Reading a nanobody interface, one variant at a time

The target is a UPF0033 domain-containing protein from unclassified Candidatus Bathyarchaeota, possibly one domain of it: MGDTQSKENVLDVRGTICPYPQLKTKVVLDKLGPGENLKILLDDRESANNIRIVIDQLGDTILETTDEDEEITMLIQKSKRDFKSSLKMKLSE

The starting binder is a nanobody: EVQLVESGGGLVQTGDSLRLSCAASGSTLPPEAMAWFRQAPGKQRELVARVNSFGQTKYADFAKVRFTISRDTAKQTVYLQMSSLRPEDTAVYYCAVYSDSYRYWGQGTQVTVSS

The site centers on a target strand running from S6 to D12 and the loop after it, which carries R14. Nearby are K24, V28 and K31 on a helix, and L38, K39, L41 and E71 on other strands. The binder's CDR3 loop pairs with the central strand through backbone hydrogen bonds, while CDR2 faces target R14 and E71. Numbering is sequential along each chain and follows no antibody scheme.

All structures and binding outcomes here come from computation, not measurement. Each variant makes substitutions in the template, the best binder so far, and is compared with it.

Q: Binder R50, in CDR2, forms a salt bridge with target E71 and rests against target R14, a fellow positive charge. What does R50W do?

A: Predicted affinity falls sharply, and the model cannot place the binder reliably. Tryptophan removes the like-charge pairing but also the salt bridge, apparently a poor trade in this setting. The starting design remains the template.

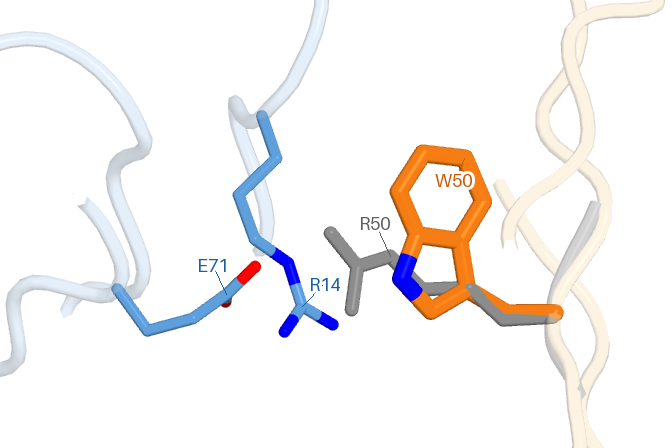
R50W laid onto the template's pose near target R14 and E71, with the old side chain gray, the new one orange and target residues blue. These views use one predicted model apiece and draw its polar contacts as dashes; some don't hold up in repeat predictions, and the text doesn't count them.

Q: Binder E32, in CDR1, only grazes target D12, while R50 meets target R14 and E71. How does E32H+R50W fare?

A: It comes out far behind in the prediction, with no dependable binding geometry. R50W did likewise alone, so this says little about histidine.

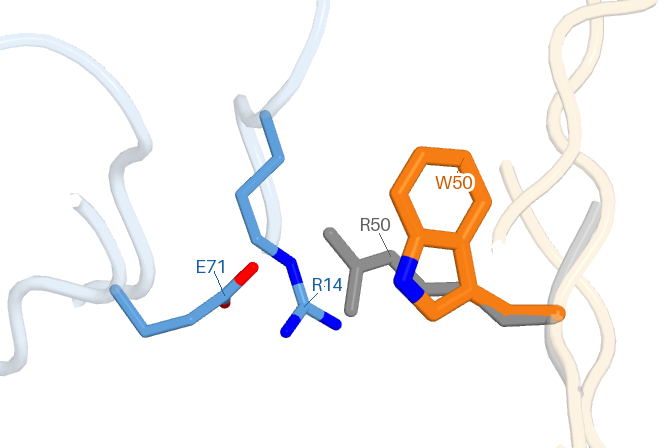
R50W overlaid on the template's pose, with target R14 and E71.

Q: Binder N52, in CDR2, brushes target R14 and G15, and Y98, in CDR3, lies across target V10, D12 and L41. What about N52S+Y98W?

A: The pair is predicted to weaken binding greatly and leaves the pose uncertain. The larger ring may not fit the tyrosine's place, though serine could also be responsible.

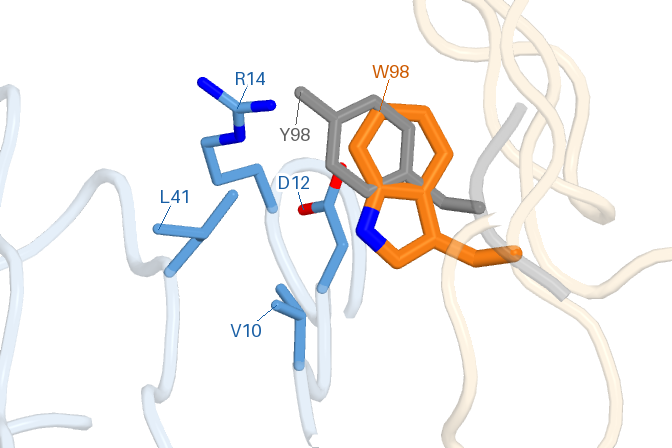
Y98W with target V10, D12, R14 and L41.

Q: Binder S101, in CDR3, makes a backbone hydrogen bond with target V10 and touches target L11 and V28. What happens with S101N?

A: Predicted affinity rises. Asparagine keeps the V10 bond and V28 contact, and adds hydrogen bonds to target N9 and K31. Binder D100 gains salt bridges with target K24 and K31, while binder L4 loses a hydrogen bond involving target Q5. The longer side chain probably helps engage the helix. This variant becomes the template.

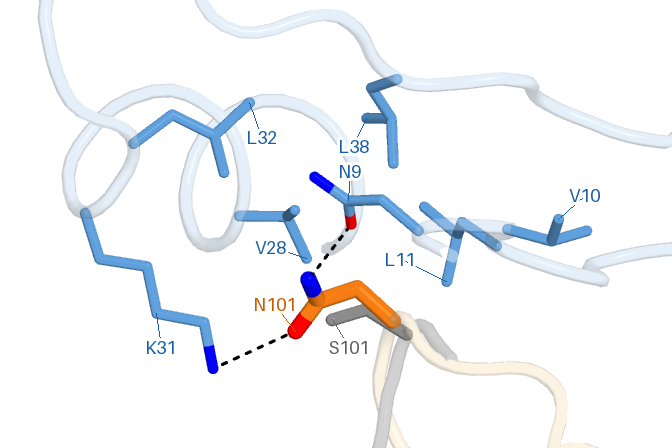
S101N with target N9, V10, L11, V28 and K31.

Q: Binder R50 still contacts target R14 and E71. What does R50W do now that N101 is present?

A: The calculation strongly disfavors it and settles on no trustworthy pose. Asparagine at 101 evidently does not offset the change.

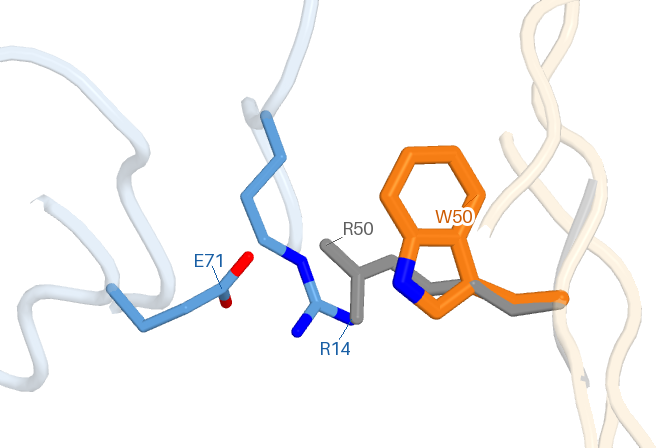
R50W superimposed on the template's pose, beside target R14 and E71.

Q: Binder Y98 covers target V10, D12 and L41, and Y104, also in CDR3, leans on target K7. How does Y98H+Y104S compare?

A: It is predicted to destabilize the complex severely, leaving the binder's position unresolved. Both side chains shrink, so lost packing along the strand is a plausible cause.

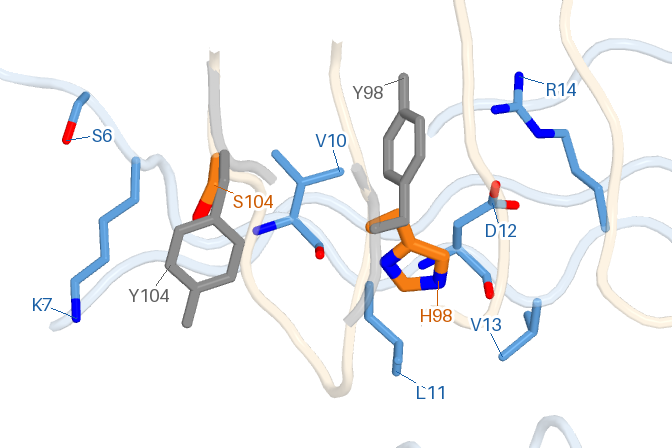
Y98H+Y104S laid onto the template's pose, with target K7, V10 and D12.

Q: Binder R50 pairs with target E71 beside R14, and K58, in CDR2, now only skims E71. What follows from R50W+K58S?

A: Predicted affinity drops steeply, with no convincing pose. Both positive charges near E71 are gone, although R50W alone had the same outcome.

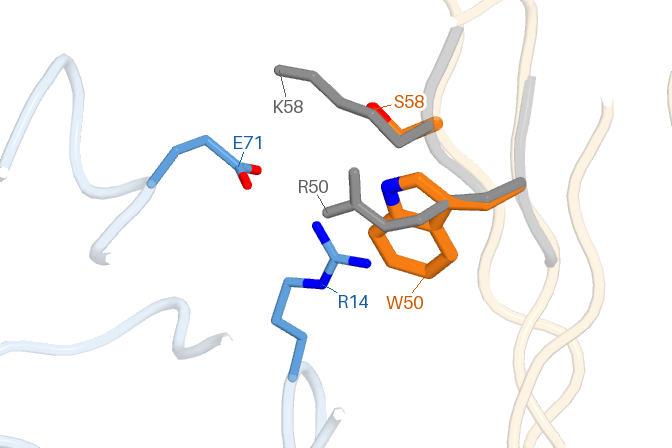
R50W+K58S overlaid on the template's pose, near target R14 and E71.

Q: In CDR1, binder E32 lightly touches target D12 and Y20, and A33 just reaches D12. What does E32H+A33S do?

A: It is predicted to strengthen binding. H32 sits against D12 and hydrogen-bonds to the backbone of target D12 and R14, while S33 hydrogen-bonds to D12. Replacing a negative charge near an aspartate with hydrogen-bond donors likely helps, though neither substitution can be credited alone. Both enter the template.

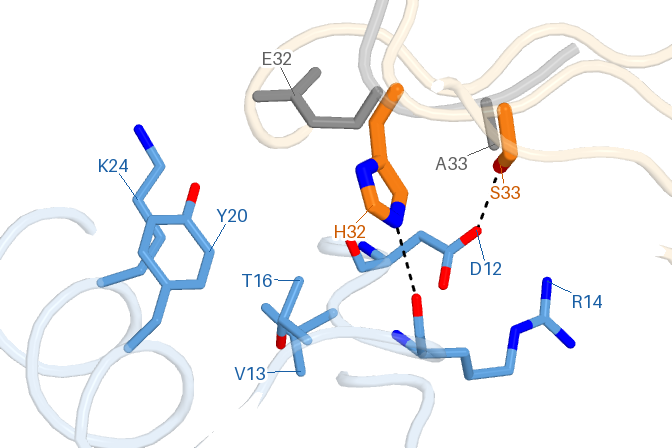
E32H+A33S with target D12, R14 and Y20.

Q: Binder F54, in CDR2, grazes target G15 and T16, and Y104 rests on target K7. What about F54N+Y104Q?

A: This variant falls far behind in the prediction, and its pose is unreliable. Small amides may not replace the broad contact surface that aromatic rings offer.

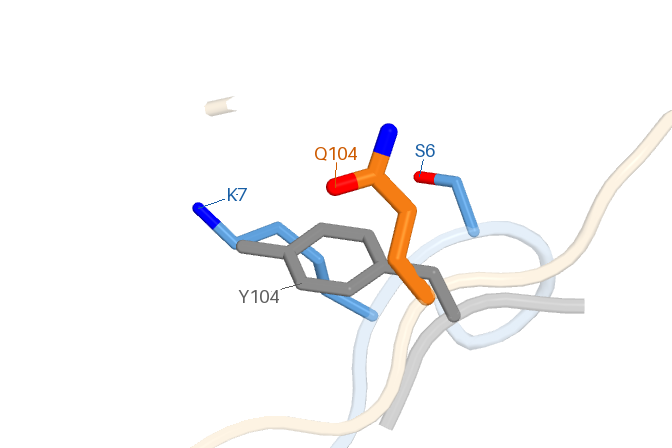
Y104Q with target S6 and K7.

Q: Binder N52 skims target R14 and G15. Y102, in CDR3, lies against target K7 and N9 and bonds to V10 through the backbone. How does N52Y+Y102N fare?

A: Binding is predicted to weaken markedly, with no clear placement. Asparagine could still make the backbone bond, so lost ring packing or crowding at 52 seems more likely.

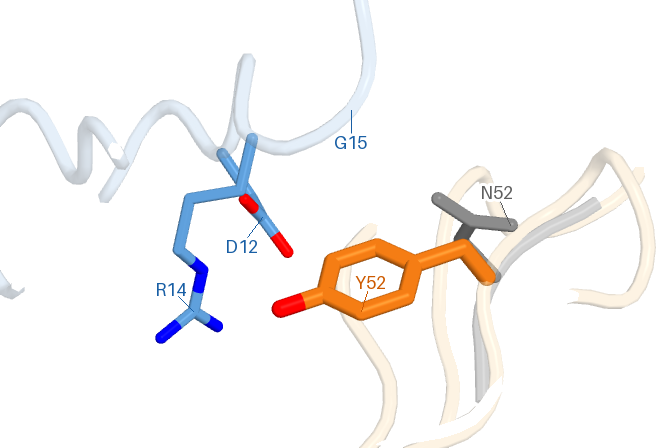
N52Y laid onto the template's pose, with target D12, R14 and G15.

Q: Binder Y98 covers target V10, D12 and L41. R103, in CDR3, holds target E8 by a backbone bond and a salt bridge, touches V10 and sits near the positive K39. What does Y98N+R103Y do?

A: The calculation disfavors it heavily and yields no firm pose. Any relief of repulsion from K39 is perhaps outweighed by losing the salt bridge and the ring at 98.

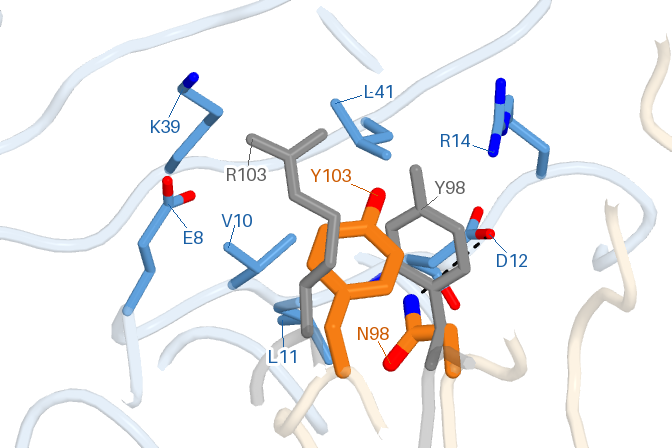
Y98N+R103Y with target E8, V10, D12, K39 and L41.

Q: Binder D100, in CDR3, pairs with target K24 and K31. N101 hydrogen-bonds to target N9 and the V10 backbone and, in this template, touches L11 and V28. What happens with D100Y+N101L?

A: Predicted affinity plunges, and the binder cannot be placed with confidence. Losing the charge that faces the helix lysines may matter, but leucine's share is unknown.

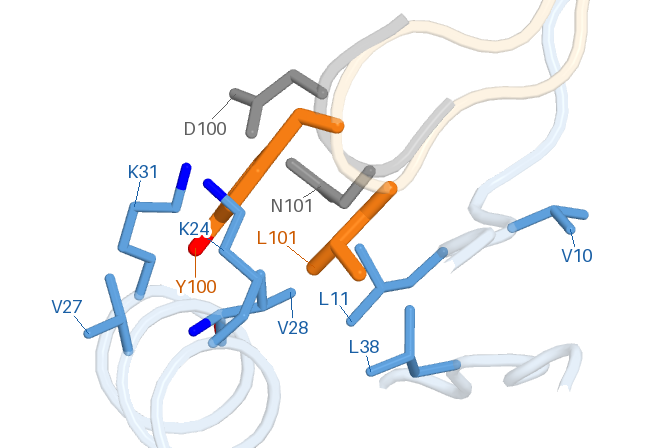
D100Y+N101L overlaid on the template's pose, with target L11, K24, V28 and K31.

Q: Binder N101 and Y102 both bond to the target V10 backbone, with side chains reaching target K7, N9, L11 and V28. How does N101V+Y102V compare?

A: It is predicted to destabilize the complex greatly, and the pose is doubtful. Valine generally suits strands, but may be too short to replace these contacts.

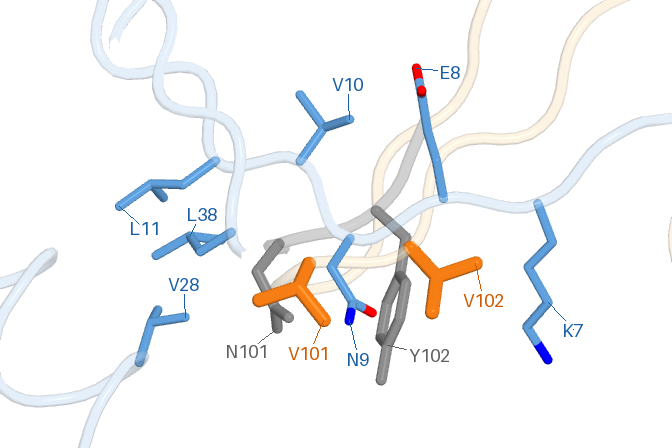
N101V+Y102V with target K7, N9, V10, L11 and V28.

Q: Binder N52 brushes target R14 and G15, while R103 grips target E8 beside V10 and K39. What about N52A+R103Y?

A: It trails by a wide margin in the prediction, without a reliable pose. The missing E8 salt bridge is again a suspect, although R103Y has not been tried alone.

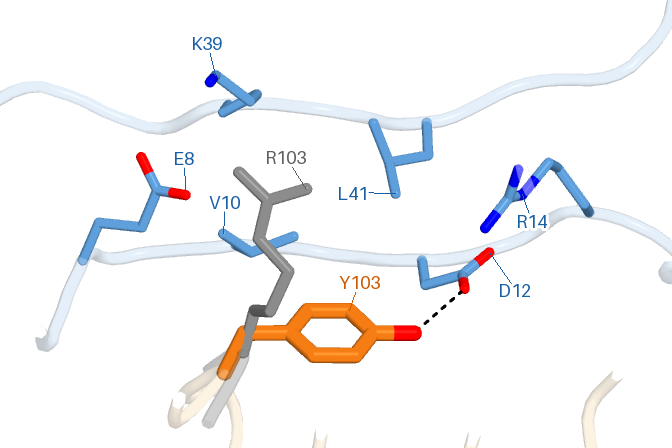
R103Y with target E8, V10, K39 and L41.

Q: With binder N52 near target R14 and G15, and R103 paired with target E8, what does N52L+R103K do?

A: Predicted affinity is far lower and the pose unsettled. Lysine keeps the charge, so either arginine's shape matters or the change at 52 is costly.

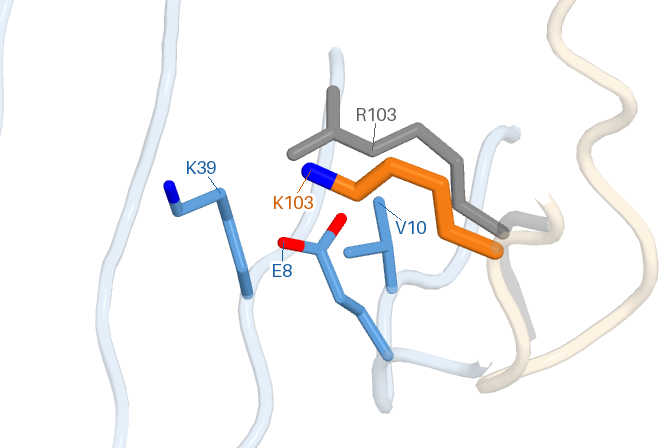
R103K laid onto the template's pose, with target E8, V10 and K39.

Q: Binder R50 meets target R14 and E71, and Y104 leans on target K7. What follows from R50M+Y104R?

A: The pair is strongly disfavored by the calculation, which finds no secure placement. Methionine gives up the E71 salt bridge and arginine brings positive charge toward K7; either could hurt.

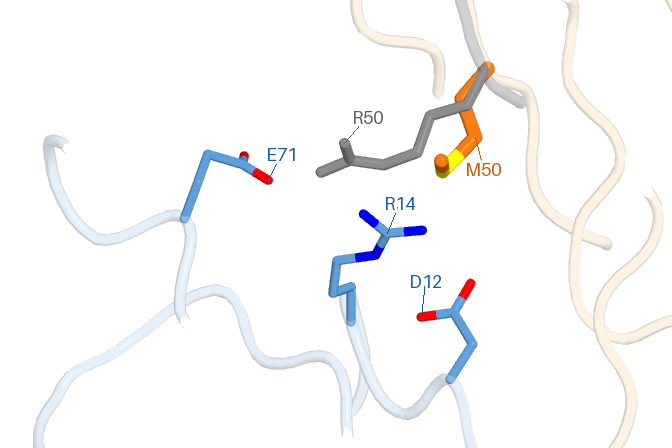
R50M overlaid on the template's pose, with target D12, R14 and E71.

Q: Binder N101 hydrogen-bonds to target N9 and the V10 backbone and touches L11 and V28. What does N101W do?

A: It is predicted to weaken binding greatly. The ring rests on target V28 and K31, but the N9 and V10 bonds and L11 contact disappear. So do the salt bridges from binder K58 to target E71 and binder D100 to target K31. The bulky ring may be shifting the binder out of place.

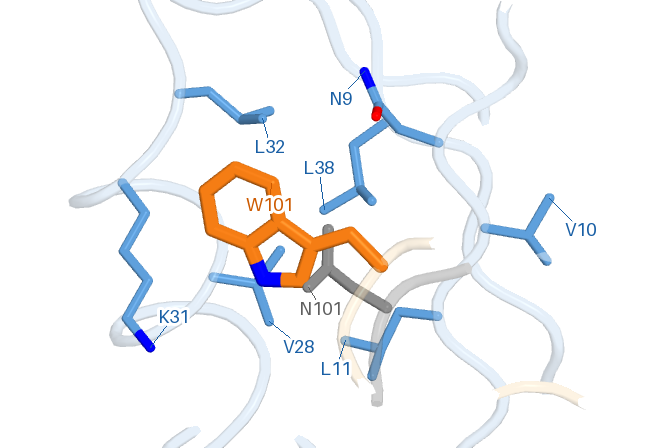
N101W with target N9, V10, L11, V28 and K31.

Q: Binder R50 contacts target R14 and E71, and N101 contacts target N9, V10, L11 and V28. How does R50W+N101W fare?

A: It comes out ahead in the prediction. W50 hydrogen-bonds to target D12 and lies against D12 and R14. W101 keeps the V10 backbone bond and nestles among target N9, L11, V28, K31 and L38. Binder D100 loses its K31 salt bridge, and binder Y102 its contact with target N9.

Since N101W alone fell behind on this template, W50 makes the difference, perhaps by letting the binder sit so that both rings fit. Earlier R50W variants lacked both W101 and the H32/S33 pair, so either might explain why W50 is now accepted. Both tryptophans join the template.

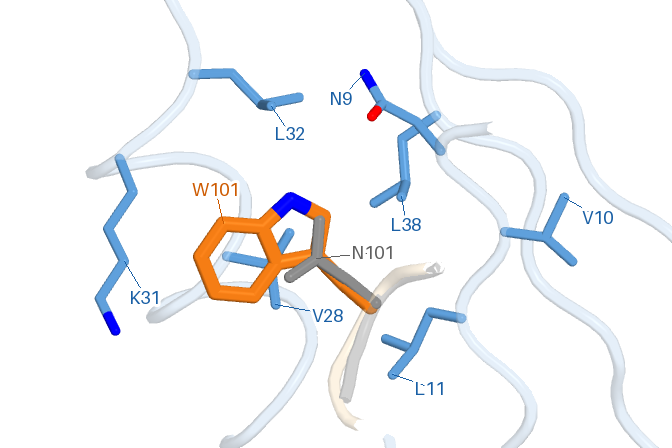
N101W with target N9, L11, V28, K31 and L38.

Q: Binder W50 engages target D12 and R14, while Y102 rests on target K7 and bonds to the V10 backbone. What happens with W50H+Y102G?

A: Predicted affinity falls a long way, and no credible pose emerges. Histidine offers less surface, and glycine removes a ring and may loosen the paired strand. The template is unchanged.

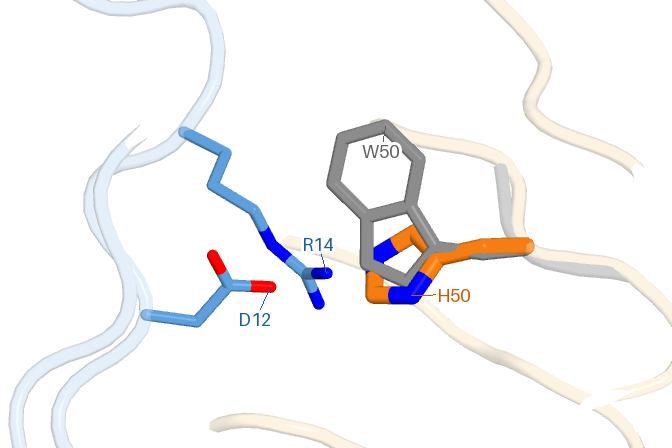
W50H laid onto the template's pose, with target D12 and R14.

The best design carries E32H+A33S+R50W+S101W relative to the start. It is far ahead of the start in the prediction, with a confidently modelled interface: EVQLVESGGGLVQTGDSLRLSCAASGSTLPPHSMAWFRQAPGKQRELVAWVNSFGQTKYADFAKVRFTISRDTAKQTVYLQMSSLRPEDTAVYYCAVYSDWYRYWGQGTQVTVSS

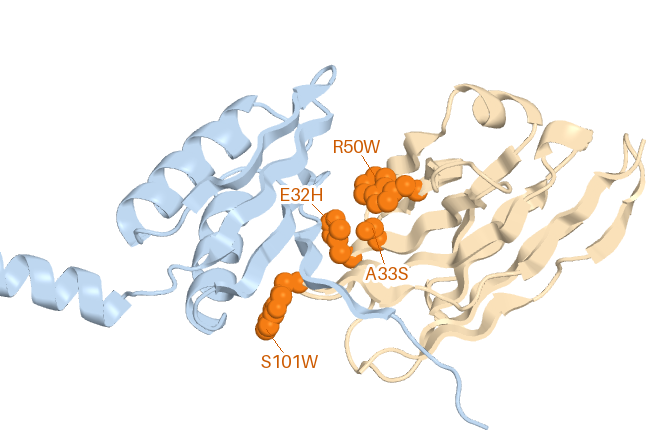
The final complex, with the target pale blue, the binder pale orange and side chains that differ from the start as orange spheres.

The predictions favor a binder that pairs its backbone with the target's central strand: 101 and 102 with target V10, 103 with E8, and framework W105 with S6. They favor keeping binder Y98 over target V10, D12 and L41, and binder Y102 and Y104 against target K7. Opposite charges complete the fit, with binder D100 facing target K24, R103 facing E8, and K58 facing E71.

Around target D12 and R14, the calculations favor hydrogen-bond donors, namely binder H32, S33 and W50, with N52 bonding to the R14 backbone and F54 resting on target G15. Toward target L11, V28 and L38, they favor tryptophan at binder 101 when W50 accompanies it, and asparagine when R50 remains.

The predictions argue against introducing either tryptophan alone in the backgrounds tried, and against replacing the CDR3 tyrosines, D100, R103 or N52. Those last positions were changed only in pairs, so their individual importance remains an inference.